Biochemist: The target is a DnaD domain protein from Bacillaceae, possibly a single domain of it: MKEIVEFWDNNGFGFSNVNAKQRLLSWLDHSIFLQPKGVILKAMNIACANNKRKLSYVVGILKNWEMTPYRP

The starting design is a 77-residue minibinder: SPLTQAERMERMHRVHDFIDTLPEKVANRIEEIMDAMPAPDLAELFDRLGIEPSLEKLEKILAENFGIEVDLQALMN

Predicted structure:
Amino acid sequence: MKEIVEFWDNNGFGFSNVNAKQRLLSWLDHSIFLQPKGVILKAMNIACANNKRKLSYVVGILKNWEMTPYRP
Amino acid sequence: SPLTQAERMERMHRVHDFIDTLPEKVANRIEEIMDAMPAPDLAELFDRLGIEPSLEKLEKILAENFGIEVDLQALMN
């Protein structure tokens, strides 16, 4: 939880966007993955690498992984 | 959906690249709408927008498939 919020705040996702952070943390609570914190952080790193620091982009990655459980 | 993981990722990139071309006020309104959508609906939105998203497509899909009425063209002014 703390690590996700720190990464969000420190990496340009928007410190003041409390609703987006709360939505992302709710995914952590309801995730089907064994290591949901690690999965979220990985998705956020991809968003940074692609310069798309938006909740909608991160959620899109997470949903895409859920729909295709085999991962490269 | 028959789309592969790579195809869905490309559509997400195309949609967000398109949003990046828009005035900040319009882009922020679109992100507000998308941030409020359930994840399955957001994934369907990306699938329907395809590889050539446009403001007209977005307004039409939001209204017809998700019941979200928004006049993004008015924000362009």
């Amino acid at each position: 939880m703390k690590e996700i919020v720190e990464f969000w705040d420190n990496n340009g996702f928007g410190f003041s966007n409390v609703n987006a952070k709360q939505r992302l943390l709710s995914w952590l609570d309801h995730s089907i993955f064994l290591q949901p914190k690690g999965v979220i952080l990985k998705a956020m790193n991809i968003a940074c690498a692609n310069n798309k620091r938006k909740l909608s982009y991160v959620v899109g990655i997470l949903k895409n992984w859920e729909m295709t459980p085999y991962r490269p | 959906s028959p789309l592969t993981q790579a195809e869905r990722m490309e559509r997400m990139h195309r949609v967000h690249d398109f949003i990046d071309t828009l005035p900040e006020k319009v882009a922020n309104r679109i992100e507000e709408i998308m941030d409020a959508m359930p994840a399955p609906d957001l994934a369907e939105l990306f699938d329907r927008l395809g590889i050539e998203p446009s403001l007209e497509k977005l307004e039409k899909i939001l209204a017809e498939n998700f019941g979200i009425e928004v006049d993004l063209q008015a924000l362009m002014n």

What does the site look like?

Structural biologist: It is mostly helical. Binder helix 1 lies across target Tyr57, Gly60, Ile61 and Asn64 and reaches Lys52 in a loop. Helix 2 meets target Arg23, Lys54, Leu55 and Ser56, while helix 3 touches Ser56, Val59 and Lys63. All structures and binding effects here are computed, not measured.

Biochemist: Each trial builds on the incumbent, the best design so far. What do M37T and L42F do?

Structural biologist: Predicted binding is reduced. Binder Thr37 lacks the backbone hydrogen bond that Met37 makes to target Arg23, and Phe42 rests against target Lys63 instead of Ser56 and Val59. Either substitution could be responsible.

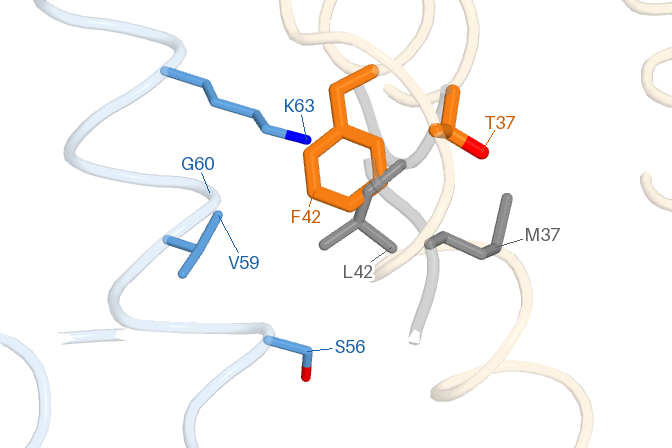
L42F and M37T, with old side chains gray, new ones orange, and target Ser56, Val59, Gly60 and Lys63 blue. Here and below, any dashes link polar atoms that lie close in one sampled model; some don't hold up in repeat predictions, and the text doesn't count them.

Biochemist: And P40K with F46E?

Structural biologist: That is expected to be a weaker binder. Binder residue 40 moves from target Lys63 to Met67, and Glu46 hydrogen-bonds to target Asn64, whereas phenylalanine grazes Ser56 and Gly60. The pose shifts, and binder Gln5 loses its hold on target Asn64 and Thr68.

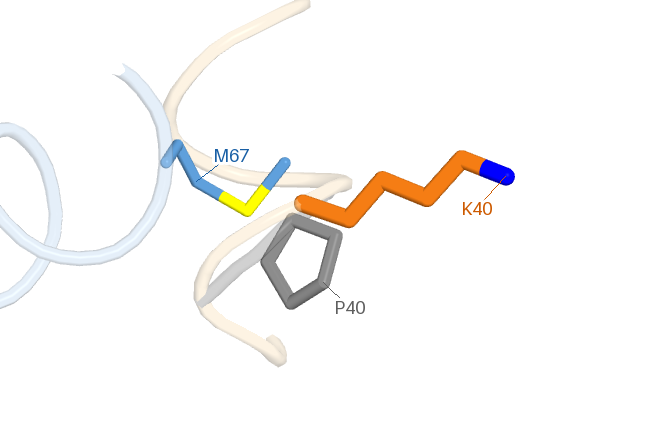
P40K near target Met67, with the old binder laid onto the new pose.

Biochemist: What about H16G?

Structural biologist: Predicted binding is greatly reduced. Binder His16 nestles among target Lys52, Ser56 and Tyr57, hydrogen-bonding to the serine. With glycine, no reliable pose emerges. Removing the side chain probably empties a central spot, and glycine may also loosen the helix.

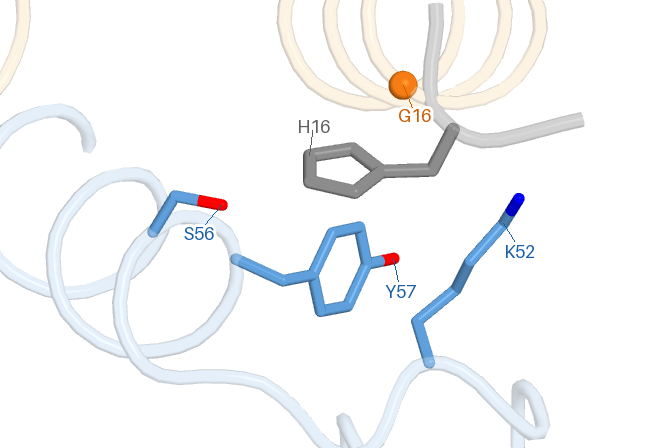
H16G with target Lys52, Ser56 and Tyr57.

Biochemist: How does D20T fare?

Structural biologist: It reduces predicted binding. Binder Asp20 forms a salt bridge with target Lys52, while threonine finds no lasting partner. Negative charge seems useful beside this lysine-bearing loop.

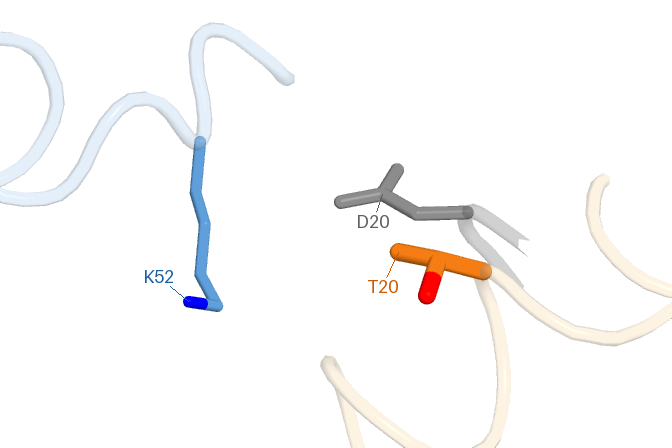
D20T with target Lys52.

Biochemist: And H13D?

Structural biologist: Predicted binding is improved, making this the incumbent. Binder Asp13 keeps histidine's hydrogen bond and packing with target Tyr57 but gives up Asn50. Elsewhere, binder Asp20 loses its salt bridge and Ala36 its backbone bond to target Arg23. The contacts don't explain the gain, though an acid may suit nearby target Lys52.

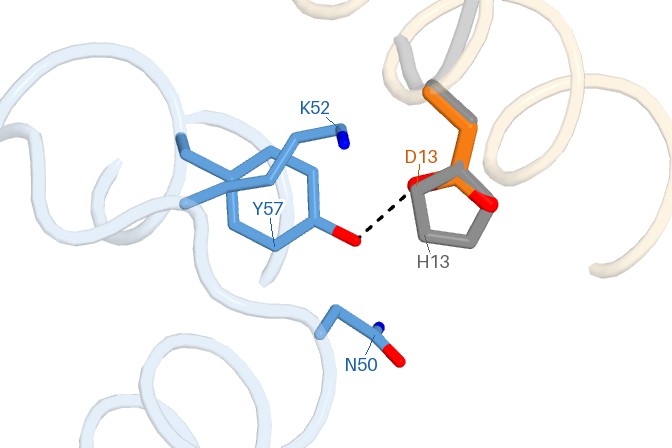
H13D with target Asn50, Lys52 and Tyr57.

Biochemist: With Asp13 carried forward, what does D20Y do?

Structural biologist: A weaker binder is expected. Binder Asp20 has no stable contact in the incumbent, whereas tyrosine leans against target Lys52 and Lys54. As with threonine, losing the charge may be the cost, since electrostatic attraction needs no fixed salt bridge.

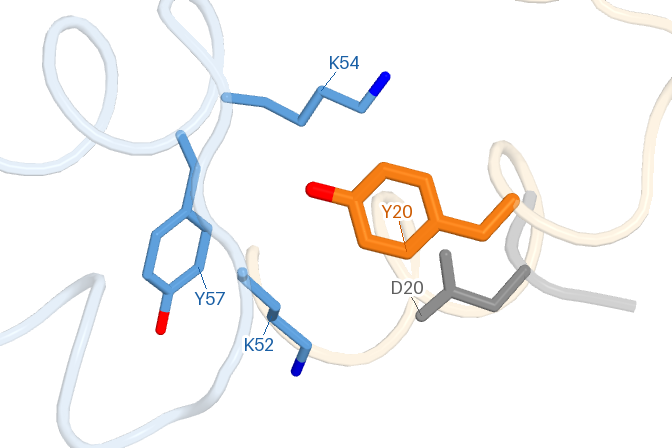
D20Y with target Lys52, Lys54 and Tyr57.

Biochemist: What about H16Y?

Structural biologist: Predicted binding is reduced. Binder Tyr16 retains histidine's partners, adds target Lys54 and hydrogen-bonds to the backbone of target Tyr57. Nothing there accounts for the decline; perhaps the larger ring fits less comfortably.

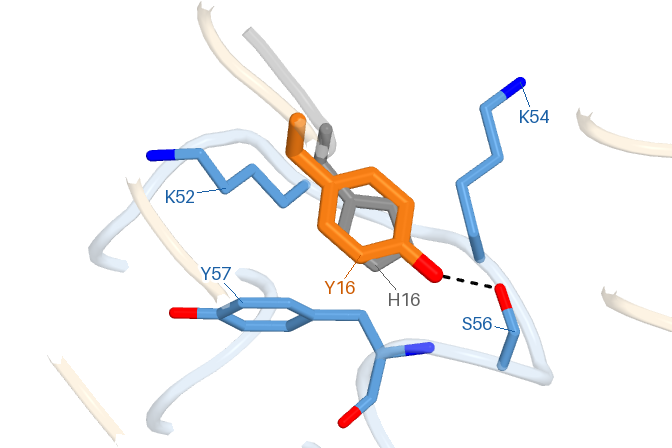
H16Y with target Lys52, Lys54, Ser56 and Tyr57.

Biochemist: And A36S?

Structural biologist: Predicted binding is essentially unchanged, so the incumbent stays. Binder Ala36 only skims target Arg23, and serine only skims target Lys63, which suggests a peripheral position.

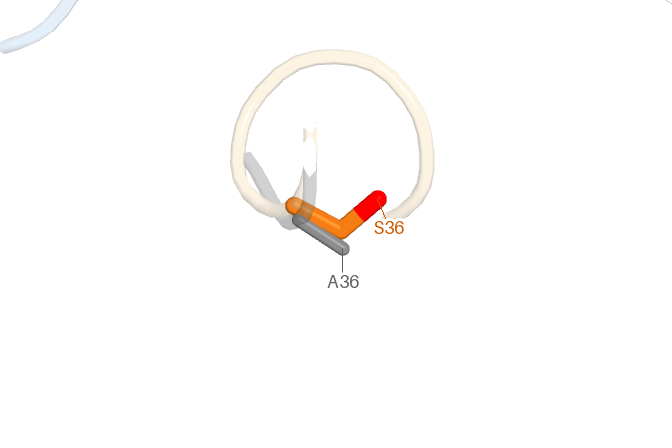
A36S, with the old binder laid onto the new pose and no target residue close enough to draw.

Biochemist: How do Q5R and D17G fare together?

Structural biologist: The design is expected to be a much weaker binder. Binder Arg5 keeps the backbone bond to target Asn64 and reaches Trp65, Thr68 and Pro69. Gly17, however, forfeits the salt bridge to target Lys52 and may destabilize helix 1. The trial cannot separate these effects.

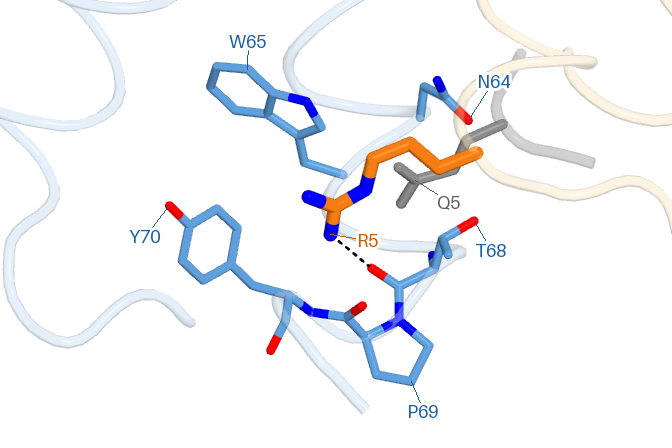
Q5R with target Asn64, Trp65, Thr68, Pro69 and Tyr70.

Biochemist: What does A39S do?

Structural biologist: It leaves predicted binding about the same and is not kept. Binder Ala39 lies at the fringe of target Trp27, Val59 and Lys63, and serine merely brushes the latter two.

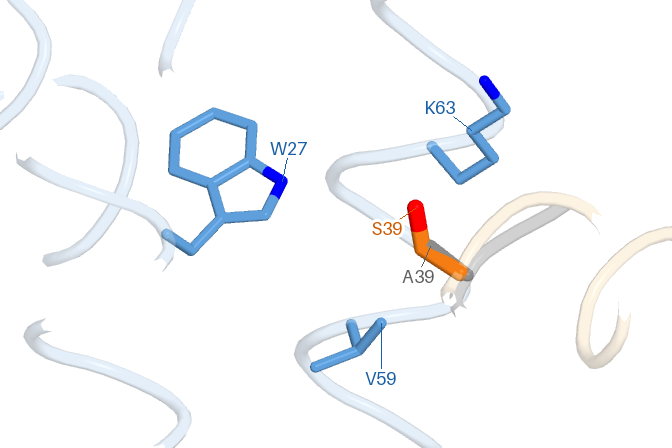
A39S with target Trp27, Val59 and Lys63.

Biochemist: And Q5W with H16Y?

Structural biologist: Predicted binding is reduced. Binder Trp5 lies against target Trp65 and Thr68 but loses glutamine's contacts with Asn64, while Tyr16 again extends to target Lys54. H16Y is unfavorable alone, so the tryptophan's share is unclear.

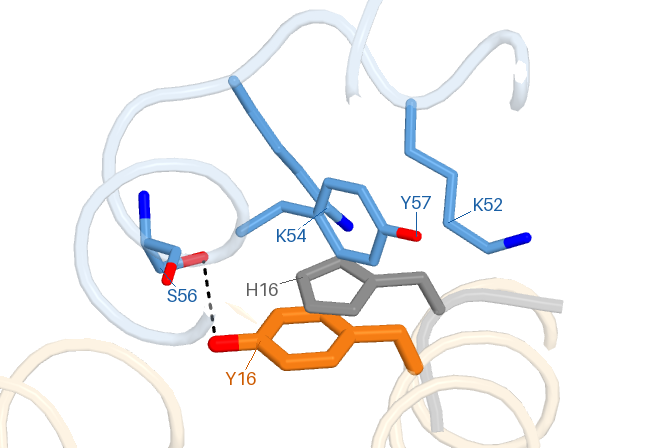
H16Y beside target Lys52, Lys54, Ser56 and Tyr57.

Biochemist: What about P40W with L42S?

Structural biologist: Predicted binding holds roughly level, and neither is kept. Binder residue 40 trades target Lys63 for Met67, while Ser42 gives up leucine's packing against target Ser56 and Val59. A gain might be offsetting a loss, but neither substitution is tested alone.

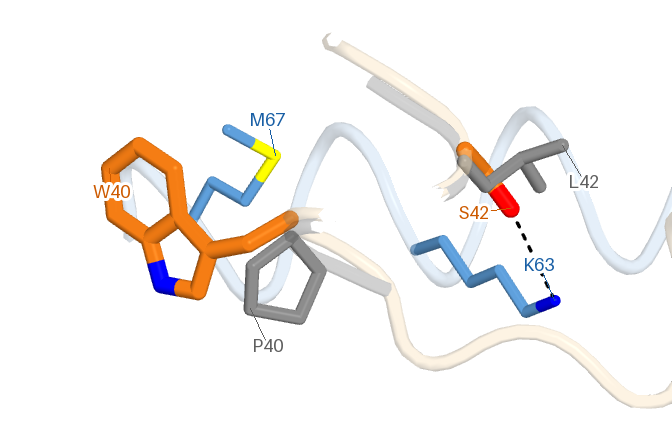
P40W and L42S near target Lys63 and Met67, with the old binder laid onto the new pose.

Biochemist: And R8M with D17T?

Structural biologist: Predicted binding is sharply reduced. Binder Met8 keeps arginine's contact with target Asn64 but not Met67, and Thr17 offers target Lys52 a hydrogen bond in place of a salt bridge. This is another large drop involving binder Asp17, hinting that its charge matters, though again it does not change alone.

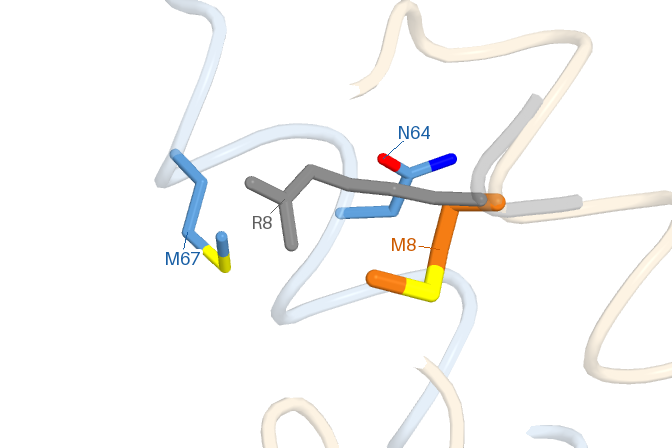
R8M with target Asn64 and Met67.

Biochemist: How about E31F with A36M?

Structural biologist: No real change in binding is predicted, so the incumbent stands. Binder Phe31 still lies against target Lys54 but loses glutamate's hydrogen bond to Ser56. Binder Met36 gains a backbone bond to target Arg23, which may compensate.

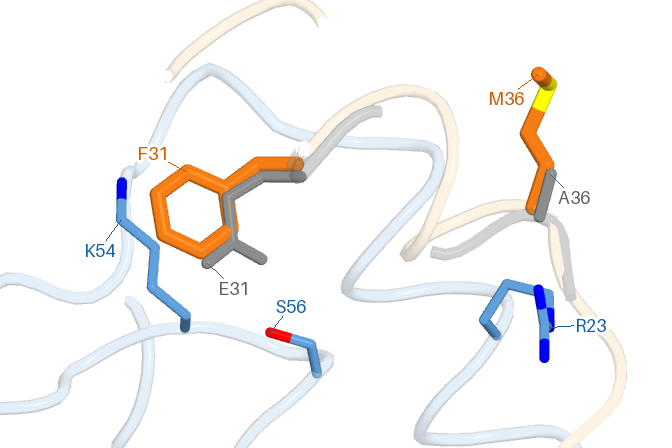
E31F and A36M with target Arg23, Lys54 and Ser56.

Biochemist: What does D35W do?

Structural biologist: A far weaker binder is expected. Binder Asp35 touches target Leu55 and makes backbone-mediated hydrogen bonds with Arg23 and Ser56. Tryptophan loses those bonds, spreading over target Arg23, Leu55 and Val59 and forming a backbone bond with Lys63. Binder Glu31 also loses its hydrogen bond to target Ser56. The bulk probably disrupts a close polar fit.

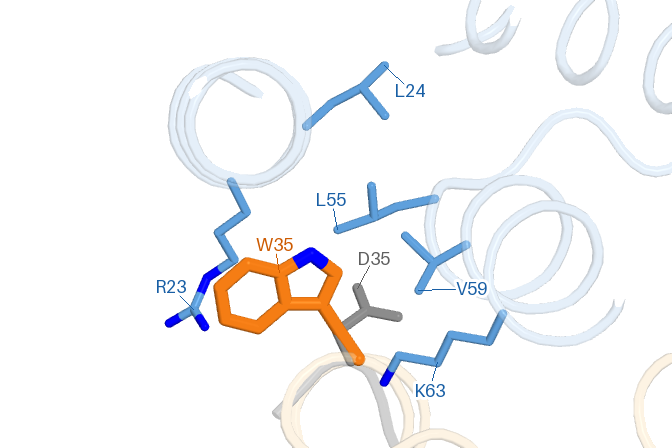
D35W near target Arg23, Leu24, Leu55, Val59 and Lys63, with the old binder laid onto the new pose.

Biochemist: And A39S with L42Y?

Structural biologist: Together they reduce predicted binding. Binder Ser39 now meets target Lys63 and Met67 and hydrogen-bonds to Glu66, while Tyr42 leaves target Ser56 and Val59 for Gly60 and Lys63. A39S alone is neutral, which points to the tyrosine. As in the phenylalanine trial, binder Pro40 loses target Lys63, possibly displaced by the ring.

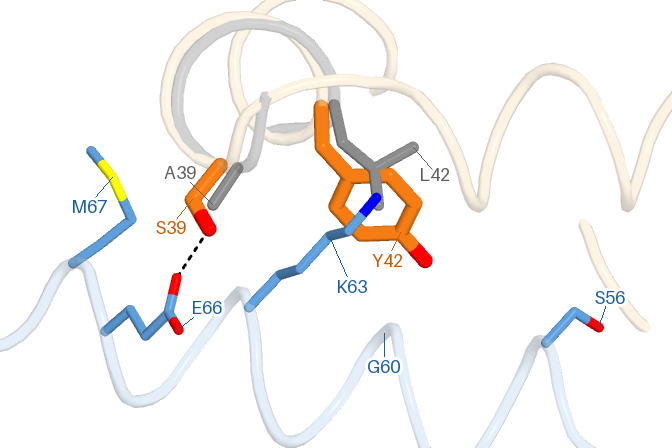
L42Y and A39S near target Ser56, Gly60, Lys63, Glu66 and Met67, with the old binder laid onto the new pose.

Biochemist: What about M12I with P40E?

Structural biologist: This is expected to be a stronger binder, and it becomes the incumbent. Binder Ile12 stays against target Tyr57 and Gly60 but no longer reaches Ile61. Binder Glu40 keeps proline's contact with target Lys63 and adds a salt bridge to it. Binder Ala43 and Phe46 settle against target Lys63 and Ser56 respectively, and Asp20 regains target Lys52. The new charge pair is a plausible cause, but neither substitution is isolated.

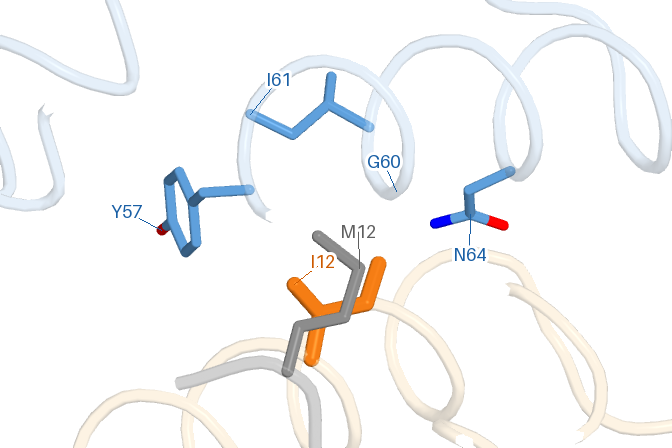
M12I with target Tyr57, Gly60, Ile61 and Asn64.

Biochemist: With those carried forward, what do D17R and D20T do?

Structural biologist: Predicted binding is reduced. Both binder aspartates bridge to target Lys52, whereas Arg17 hardly reaches it and Thr20 has no consistent partner. Replacing the acids with a net positive charge probably makes this patch less welcoming to lysine.

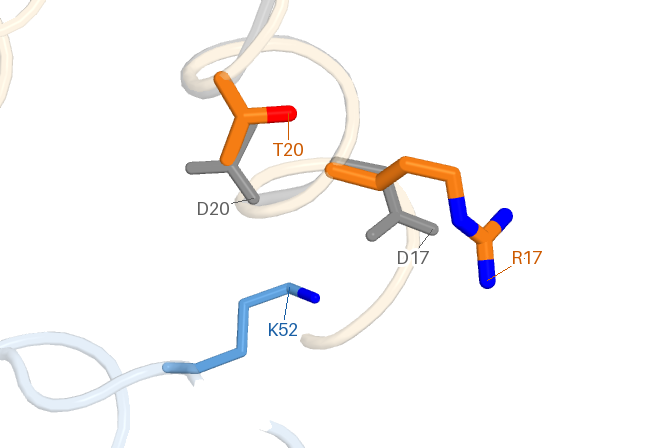
D17R and D20T with target Lys52.

Biochemist: And E31D?

Structural biologist: Predicted binding is about unchanged, and the incumbent stays. Binder Asp31 remains against target Lys54 and exchanges the hydrogen bond to target Ser56 for a salt bridge with that lysine, apparently an even trade.

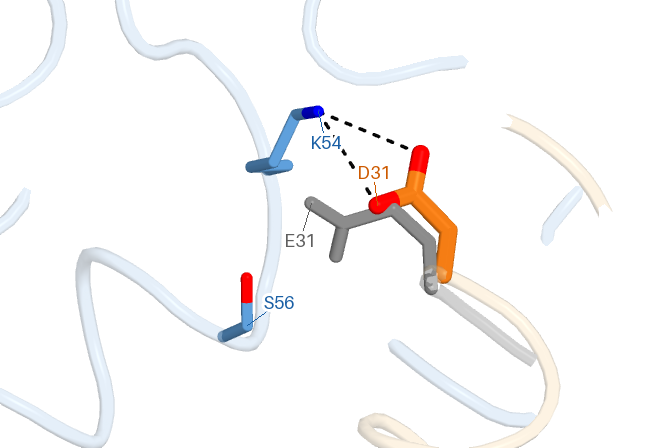
E31D with target Lys54 and Ser56.

Biochemist: Which design is best overall?

Structural biologist: The one carrying M12I, H13D and P40E, which is expected to be a much stronger binder than the start and has a confidently predicted interface: SPLTQAERMERIDRVHDFIDTLPEKVANRIEEIMDAMPAEDLAELFDRLGIEPSLEKLEKILAENFGIEVDLQALMN

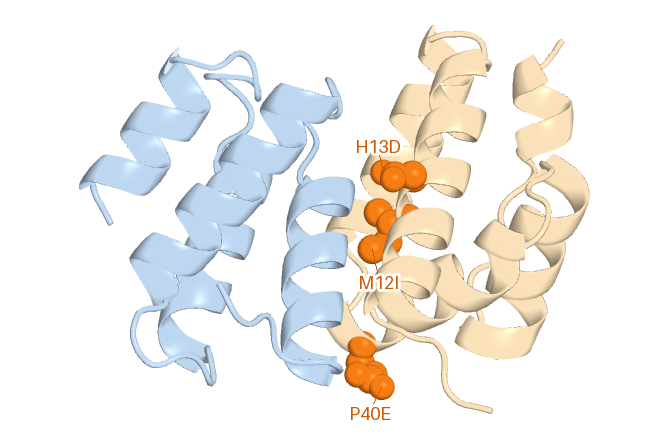
The final complex, with the target pale blue, the binder pale orange, and the M12I, H13D and P40E side chains as orange spheres.

Biochemist: So what does this target want from a binder?

Structural biologist: The predictions favor acids facing its lysines: binder Asp17 and Asp20 at target Lys52, and Glu40 at target Lys63, although Glu40 is only tested alongside Ile12. Around target Tyr57, they favor hydrophobic side chains at binder positions 9 and 12, a hydrogen-bonding aspartate at 13 and histidine at 16. Binder Asp35 suits target Arg23 and Leu55, and Leu42 suits target Ser56 and Val59. Binder Gln5 and Arg8 seem worth keeping beside target Asn64, though that evidence comes from paired substitutions. Binder positions 31, 36 and 39 look more tolerant.

The predictions argue against removing the acids near target Lys52, placing glycine at binder position 16, or putting large aromatic rings at 16, 20, 35 or 42. Such rings find new contacts, yet predicted binding is reduced each time.